Interviewer: The starting design is a 63-residue minibinder against large ribosomal subunit protein mL53 from Bathycoccaceae.

The target: MPLRHLKRVRVQFNPLDPRSTAAREFLARVTTAKAAKSNPECAVEPRVRNDAAPPVVAVEFASGARDQFNVHRMTVDDIARRIKTVSDQMAVKQSLAEAGLKLEDLRFDVRGT

The starting design: DDRDRLIDAIITLLLILRILREEMRKKGKDDPEYKEELTEEMEEAYEFLFDLIRRLREEEEND

The predicted pose of the binder on its target:
Amino acid sequence: MPLRHLKRVRVQFNPLDPRSTAAREFLARVTTAKAAKSNPECAVEPRVRNDAAPPVVAVEFASGARDQFNVHRMTVDDIARRIKTVSDQMAVKQSLAEAGLKLEDLRFDVRGT
Amino acid sequence: DDRDRLIDAIITLLLILRILREEMRKKGKDDPEYKEELTEEMEEAYEFLFDLIRRLREEEEND
């Protein structure tokens, strides 16, 4: 799984909780050498719980956007897909900025027209 | 069953500790607050790990 556009990934779970299988697998996937090469600066933050709280994945994007969600009924592919959707949105925003376009500027153009 | 679950959790905690050590190496020198956070997380993970190892040994003694 590529970590492009991610600043921080936090995975919080109880290793004994059978509901944490996807969280554990996701943590393993984001710590592979392939994932590390995609973004060595991305912080991967496992957090251990010893209680009945549901497993949680939290991400912070390079833009500063944050997403946090319970993963107890998700597969590892569901987790990756949700994160990829937001990451693709950030890539579009970055491409617009590189072309000299901003969403704010488009809103002003509407008002000034 | 319970033994397999304990073994899986122990393996997971070893993975977690490896990740925390790597984060400490990469970012702990330049960020004292993060270093303290990582230290606390590693201590909690070690305490849990040792508890699970003790529980696994107790299951072996009940056989």
């Amino acid at each position: 799984m590529p970590l492009r556009h991610l600043k921080r990934v936090r995975v919080q779970f109880n290793p004994l909780d059978p509901r944490s299988t996807a969280a554990r697998e996701f943590l393993a996937r984001v710590t592979t050498a392939k994932a590390a090469k995609s973004n060595p600066e991305c912080a991967v933050e496992p957090r251990v719980r010893n209680d009945a709280a549901p497993p949680v994945v939290a991400v912070e994007f390079a833009s500063g956007a944050r997403d946090q969600f319970n993963v107890h009924r998700m597969t590892v592919d569901d987790i990756a897909r949700r994160i990829k959707t937001v990451s693709d949105q950030m890539a579009v925003k970055q491409s617009l900025a590189e072309a000299g376009l901003k969403l704010e500027d488009l809103r002003f153009d509407v008002r000034g027209t | 069953d319970d033994r397999d679950r304990l073994i899986d959790a122990i393996i997971t905690l070893l993975l977690i500790l490896r990740i925390l050590r790597e984060e400490m190496r990469k970012k702990g020198k330049d960020d004292p607050e993060y270093k303290e956070e990582l230290t606390e997380e590693m201590e909690e993970a070690y305490e849990f790990l040792f508890d699970l190892i003790r529980r696994l040994r107790e299951e072996e003694e009940n056989d």

How does it sit?

Designer: Every structure and binding change here is a computed prediction, not an observation. The binder's first helix lays A9, T12, L13, L15, I16, I19 and L20 across a largely nonpolar target surface that includes F13, P15, L16, L27, A28, P46 and V48. On its second helix, F48 and L52 cover target L16, while E37 and E41 form salt bridges with target arginines.

Interviewer: Binder A9 rests against target P15 and L16, and binder I16 against target F13, P46 and V48. Is the A9V/I16M variant a stronger binder?

Designer: No, it's predicted to be far weaker, and no reliable bound arrangement emerges. Larger side chains may crowd these sites, but neither swap can be blamed alone.

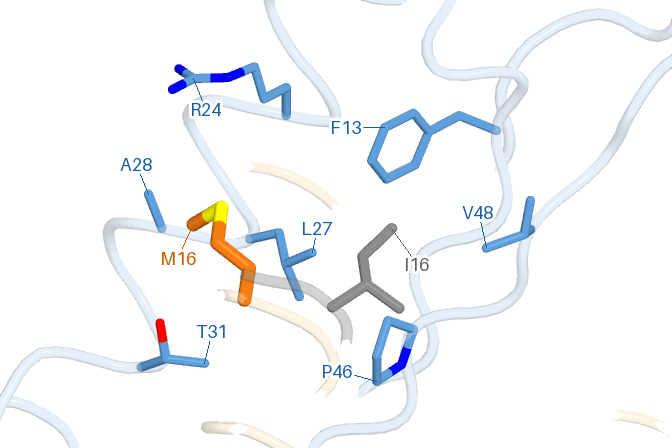
I16M overlaid on the earlier pose, with the old side chain gray, the new one orange, and target residues, including F13, P46 and V48, blue. These views use one predicted model apiece and draw its polar contacts as dashes; the text follows the consensus of the predictions, so the two can differ.

Interviewer: D31, in the binder's loop, has no lasting target contact. Does D31S leave affinity intact?

Designer: Yes, predicted affinity is intact. Serine also stays clear of the target, and binder R5 loses its contact with target L16 at no apparent cost. The starting design remains the running best.

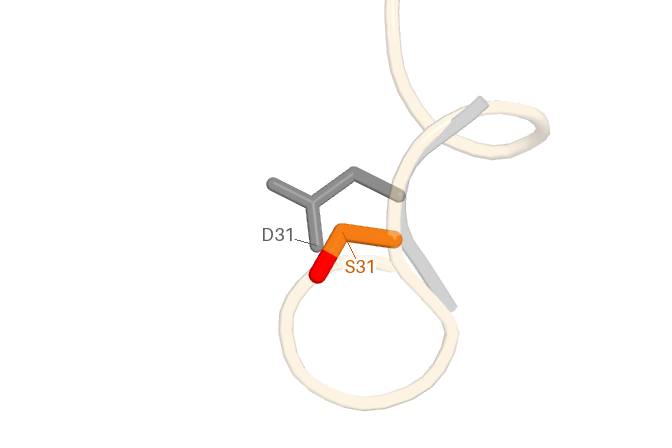
D31S, with no target residue near enough to draw.

Interviewer: Binder E23, on the first helix, only grazes target A43 and V44. What does E23L do to complex formation?

Designer: Complex formation is predicted to be favoured, making this the running best. Leucine settles against target A43 and E45, and binder K27 gains contact with target A43. A nonpolar side chain probably suits that alanine better, and removing an acid near target E45 may help too.

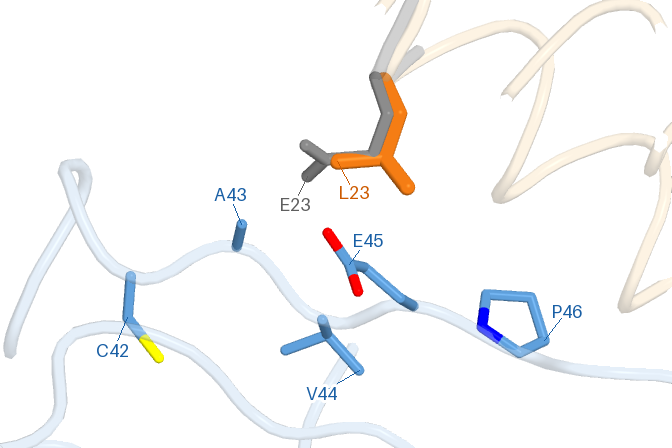
E23L beside target A43, V44 and E45.

Interviewer: Binder L15 touches target A28, and binder K27 touches target A43. Would swapping in L15F/K27F be an upgrade?

Designer: Yes, a predicted upgrade, and both swaps carry forward. F15 spans target L27 and A28, F27 lies against target E41 and A43, and binder L23 now reaches target V44. The rings plausibly bury more surface, though their shares of the gain aren't separated.

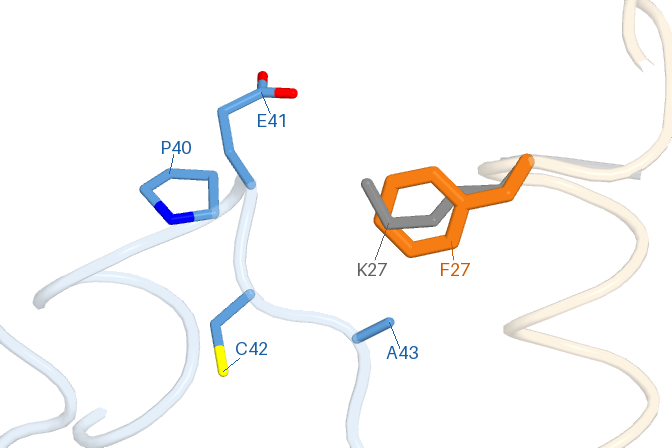
K27F beside target P40, E41 and A43.

Interviewer: Binder L20 touches target P46. On the second helix, Y34 now leans on and hydrogen-bonds to target E45, and binder E41 pairs with target R47. Would L20M/Y34R/E41S bind any differently from the running best?

Designer: Yes, more weakly in the prediction. Methionine still touches target P46. Arginine forms a salt bridge with target E45 but approaches the positive target R8, and serine hardly reaches target R47. Repulsion or the lost salt bridge could be responsible, despite a new hydrogen bond from binder T12 to target R24.

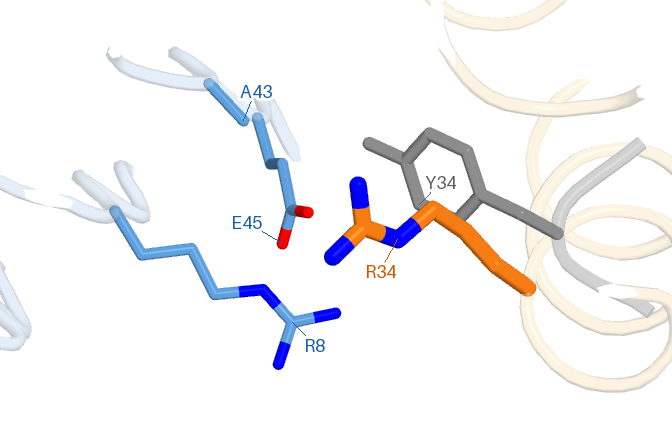
Y34R beside target R8, A43 and E45.

Interviewer: Binder Y34 engages target E45, while binder L52 rests on target L16 and binder R55 just brushes it. Is Y34R/L52Y/R55H a stronger binder?

Designer: No, it's modelled as far weaker. R34 again pairs with target E45 close to target R8. Y52 retains target L16, and H55 makes no lasting contact. Binder F48 gains target R49 but leaves target P15 and L16, and binder E37 loses target R10. That wider disturbance may explain the size of the drop.

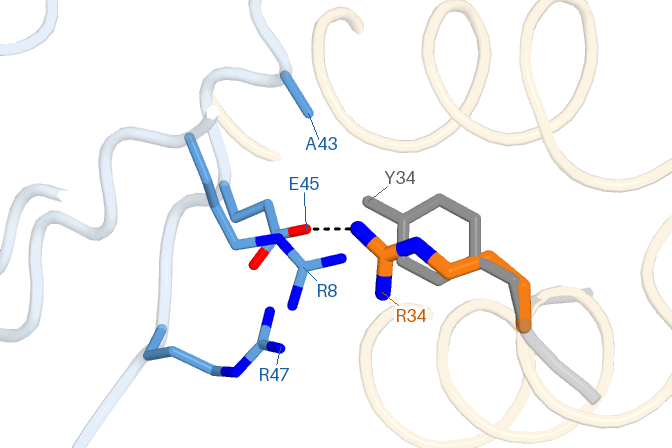
Y34R beside target R8, E45 and R47.

Interviewer: I11, on the binder's first helix, makes no regular contact with the target. Does I11A leave affinity intact?

Designer: Yes, computed affinity holds. Alanine makes none either, so bulk here seems unnecessary for the interface. The swap isn't kept.

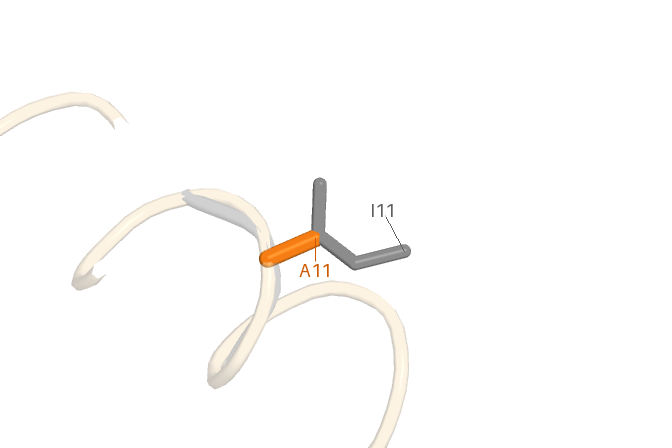
I11A, with no target residue within drawing range.

Interviewer: Binder Y34 both touches and hydrogen-bonds to target E45. What's the forecast for complex formation with Y34L?

Designer: It's predicted to be disfavoured. Leucine only skims target E45 and has no side-chain group for a hydrogen bond. This single swap suggests that tyrosine's reach and uncharged, polar tip suit the site.

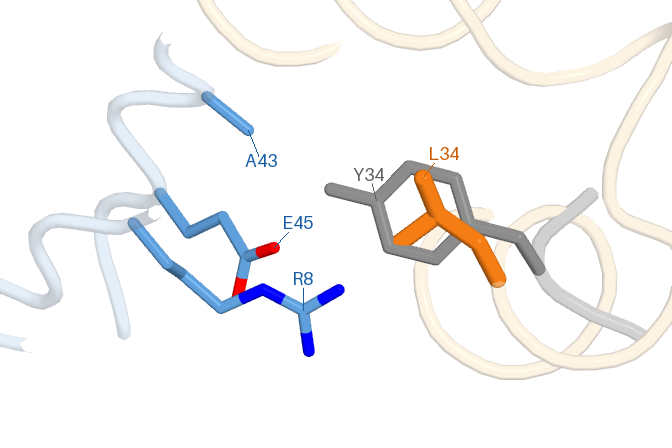
Y34L beside target R8, A43 and E45.

Interviewer: Binder E41 pairs with target R47, and binder F48 nestles among target P15, L16, V48 and N50. Suppose someone swaps in E41H/F48N. Is that an upgrade?

Designer: No, a predicted downgrade. Histidine touches and hydrogen-bonds to target R47, but asparagine keeps only target V48. Binder E37 loses its salt bridges, although binder E44 gains one with target R47. Both reduced nonpolar cover and rearranged charge pairs could contribute.

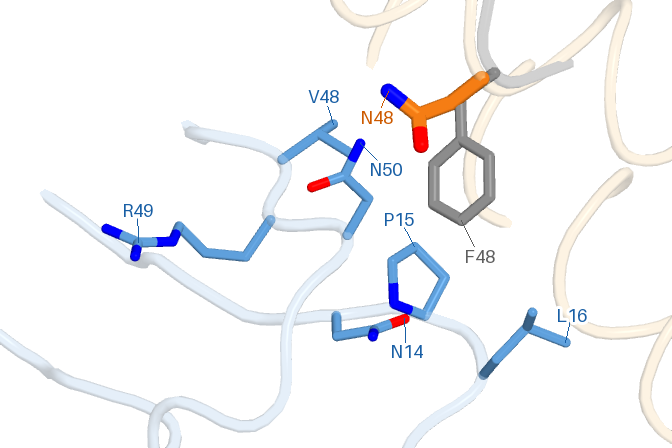
F48N beside target P15, L16, V48 and N50.

Interviewer: Binder F15 covers target L27 and A28, binder I19 meets target L27, T31 and P46, and binder F48 spans the patch around target P15 and V48. Would F15E/I19L/F48T bind any differently?

Designer: Yes, it's expected to bind far more weakly. L19 preserves its position's contacts, but E15 disengages, T48 reaches only target V48, and binder I16 loses target F13. Replacing the rings with polar side chains probably leaves nonpolar surface uncovered.

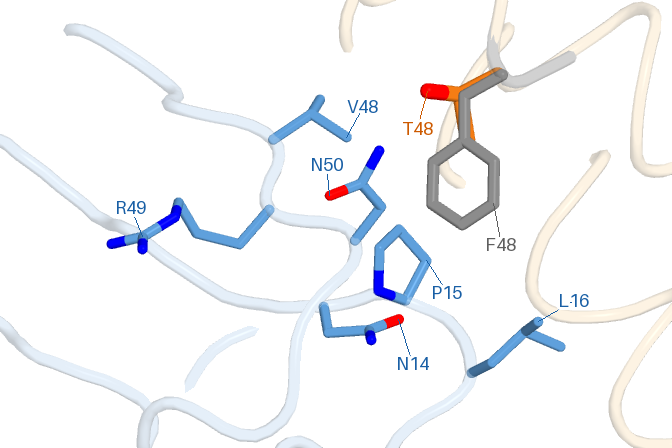
F48T beside target P15, L16 and V48.

Interviewer: Binder F15 lies on target L27 and A28, binder I16 on target F13, P46 and V48, and binder L52 on target L16. Is F15L/I16V/L52V a stronger binder?

Designer: No, it's predicted to be far weaker. Its placement is too uncertain for contacts to explain why. Shrinking these side chains together may remove too much packing, which needn't mean each swap is harmful.

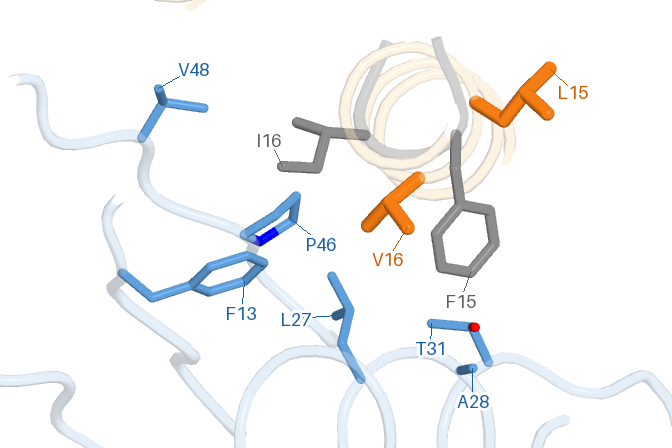
F15L/I16V overlaid on the earlier pose, beside target F13, L27, A28, P46 and V48.

Interviewer: Binder M24 and I53 have no persistent target contacts, while binder L52 meets target L16. Does M24I/L52V/I53Q leave affinity intact?

Designer: Yes, modelled affinity is about the same, and the running best stands. I24 and Q53 stay off the interface, and V52 only grazes target L16. Close packing at binder position 52 therefore looks dispensable here.

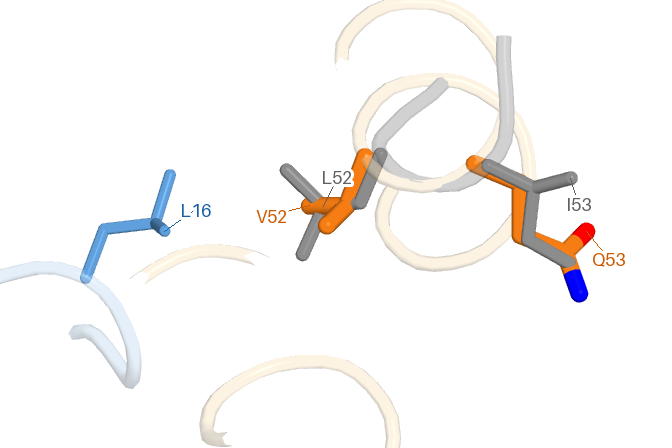
L52V/I53Q with target L16.

Interviewer: Again, binder F15 covers target L27 and A28, and binder L52 touches target L16. How does F15I/L52M affect complex formation?

Designer: It's predicted to be disfavoured. Methionine holds on to target L16 and binder F48 gains target R49, but isoleucine makes no lasting contact. Losing the ring's reach is the likelier cause, although the swaps come together.

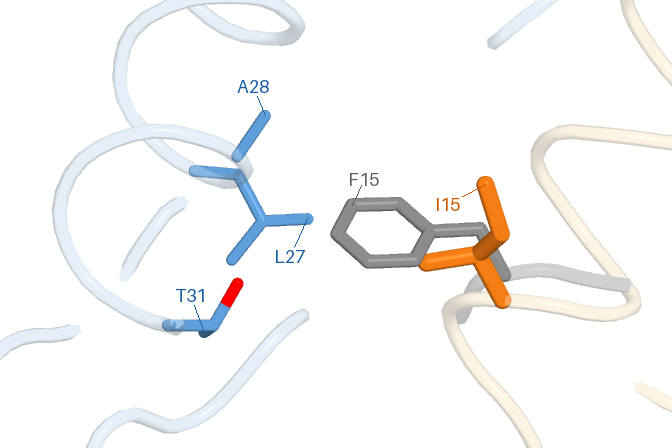
F15I beside target L27, A28 and T31.

Interviewer: Binder A9 sits against target P15 and L16, and binder F15 against target L27 and A28. Binder E37 bridges to target R10 and R47, near the like-charged target E45. Would A9Q/F15P/E37I be an upgrade?

Designer: No, a large predicted downgrade, with no trustworthy pose to inspect. On chemical grounds alone, glutamine could crowd its site, proline could disrupt the helix, and isoleucine cannot form salt bridges.

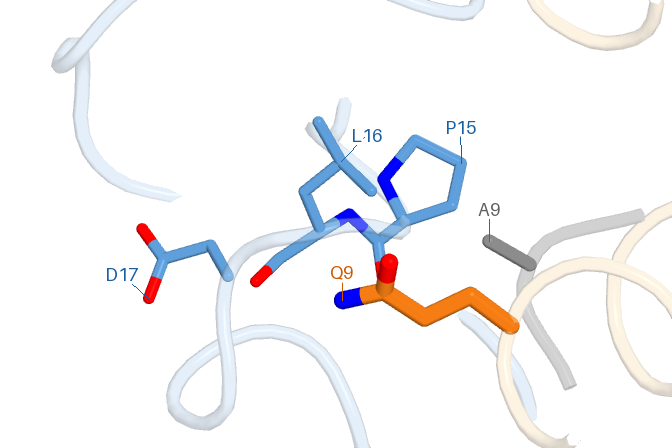
A9Q beside target P15, L16 and D17.

Interviewer: Binder T12 touches target F13, P15 and R24, binder K26 hydrogen-bonds to the backbone of target P40, and binder E37 pairs with target R10 and R47. Would T12W/K26Y/E37W bind any differently?

Designer: Yes, more weakly by prediction. W12 keeps target R24 but trades target F13 and P15 for A28. Y26 merely brushes target P40 and E41, and W37 lies against target E45 and R47. The added bulk apparently fails to repay the lost hydrogen bond, salt bridges and original fit.

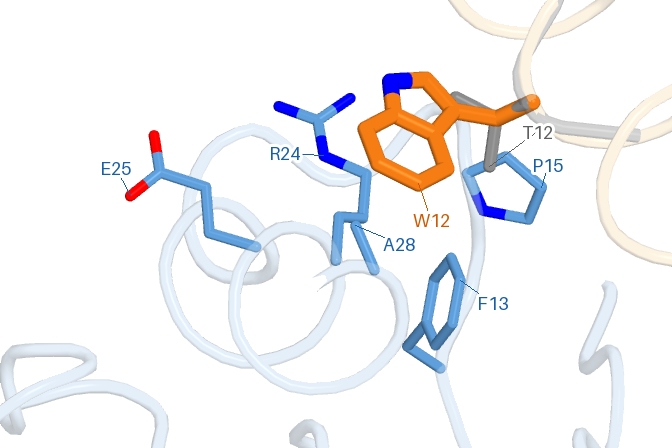
T12W beside target F13, P15, R24 and A28.

Interviewer: Binder D1 and E43 have no stable target contacts, while binder I16 touches target F13, P46 and V48. Is D1S/I16V/E43R a stronger binder?

Designer: Yes, it's predicted to be stronger and becomes the running best. Valine keeps target P46 and V48, while S1 and R43 stay off the interface. Binder E41 and E44 gain salt bridges with target R49, which binder F48 now touches too. A subtle repositioning might explain that, but no single swap can take the credit. I16V also appears in a variant predicted to be far weaker, so its company seems to matter.

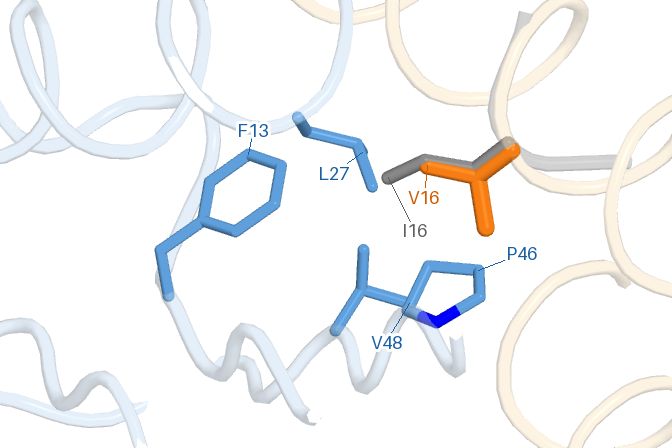
I16V beside target F13, P46 and V48.

Interviewer: Binder E40 has no lasting target contact, and binder R55 skims target L16. Does E40A/R55M leave affinity intact?

Designer: Yes, expected affinity is intact, and neither swap is kept. Neither new side chain engages the target. Binder E44 loses its bridge to target R49, suggesting that this particular pair isn't essential.

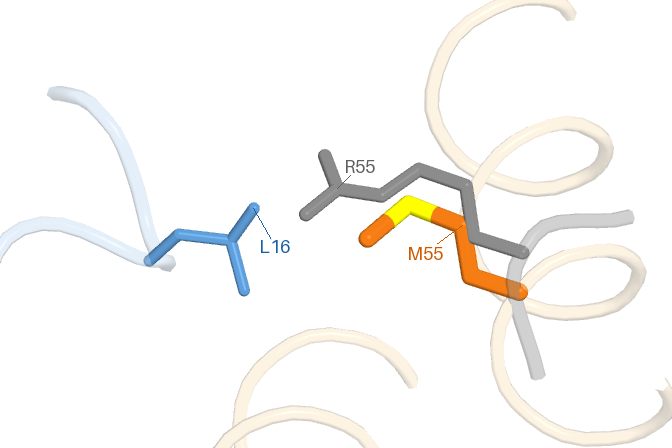
R55M with target L16.

Interviewer: R21, on the binder's first helix, doesn't consistently touch the target. What does R21E do to complex formation?

Designer: It's predicted to leave it essentially unaffected, so the running best stays. Glutamate doesn't engage the target either, which probably explains why reversing the charge is tolerated.

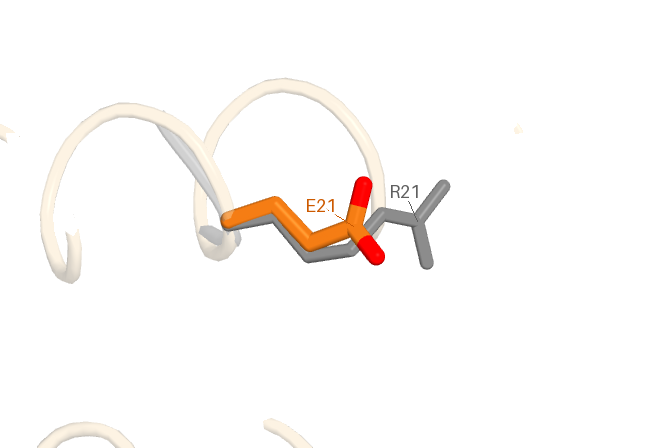
R21E, with no target residue close enough to show.

Interviewer: Which design is best overall?

Designer: The one carrying D1S/L15F/I16V/E23L/K27F/E43R. It's predicted to bind far better than the start, with a confidently modelled interface.

Its sequence: SDRDRLIDAIITLLFVLRILRELMRKFGKDDPEYKEELTEEMREAYEFLFDLIRRLREEEEND

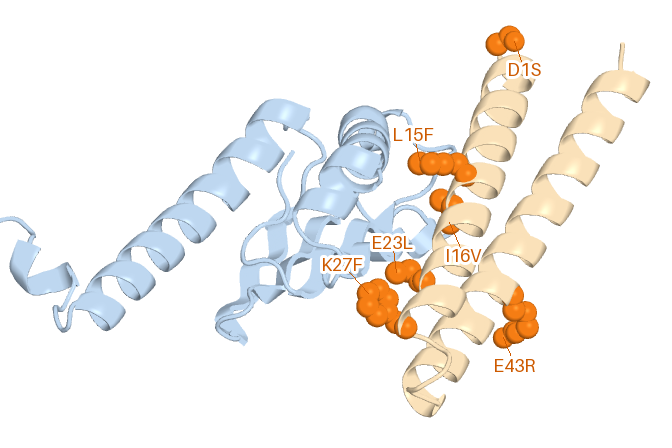
The whole final complex, with the target pale blue, the binder pale orange, and side chains that differ from the start as orange spheres.

Interviewer: So what does this target want from a binder?

Designer: The predictions favour a long, mostly nonpolar face on the first helix. That means compact A9 and T12 by target P15, and aliphatic L13, V16, I19 and L20 around target P46 and V48. It also means a ring at binder position 15 over target L27 and A28, with binder L23 and F27 around target A43 and binder K26 reaching the backbone of target P40.

On the second helix, they favour Y34 hydrogen-bonding to target E45, acids at binder positions 37 and 41 facing target R10, R47 and R49, and binder F48 covering target P15, L16 and V48. Single swaps support L23 and Y34 directly, while the other preferences rest on combined swaps or modelled contacts.

They argue against shrinking the rings at binder positions 15 and 48, enlarging 9 or 12, placing a positive charge near target R8, removing the acids at 37 and 41, or putting proline in the first helix. Binder positions off the interface, such as 11, 21 and 31, appear to tolerate change.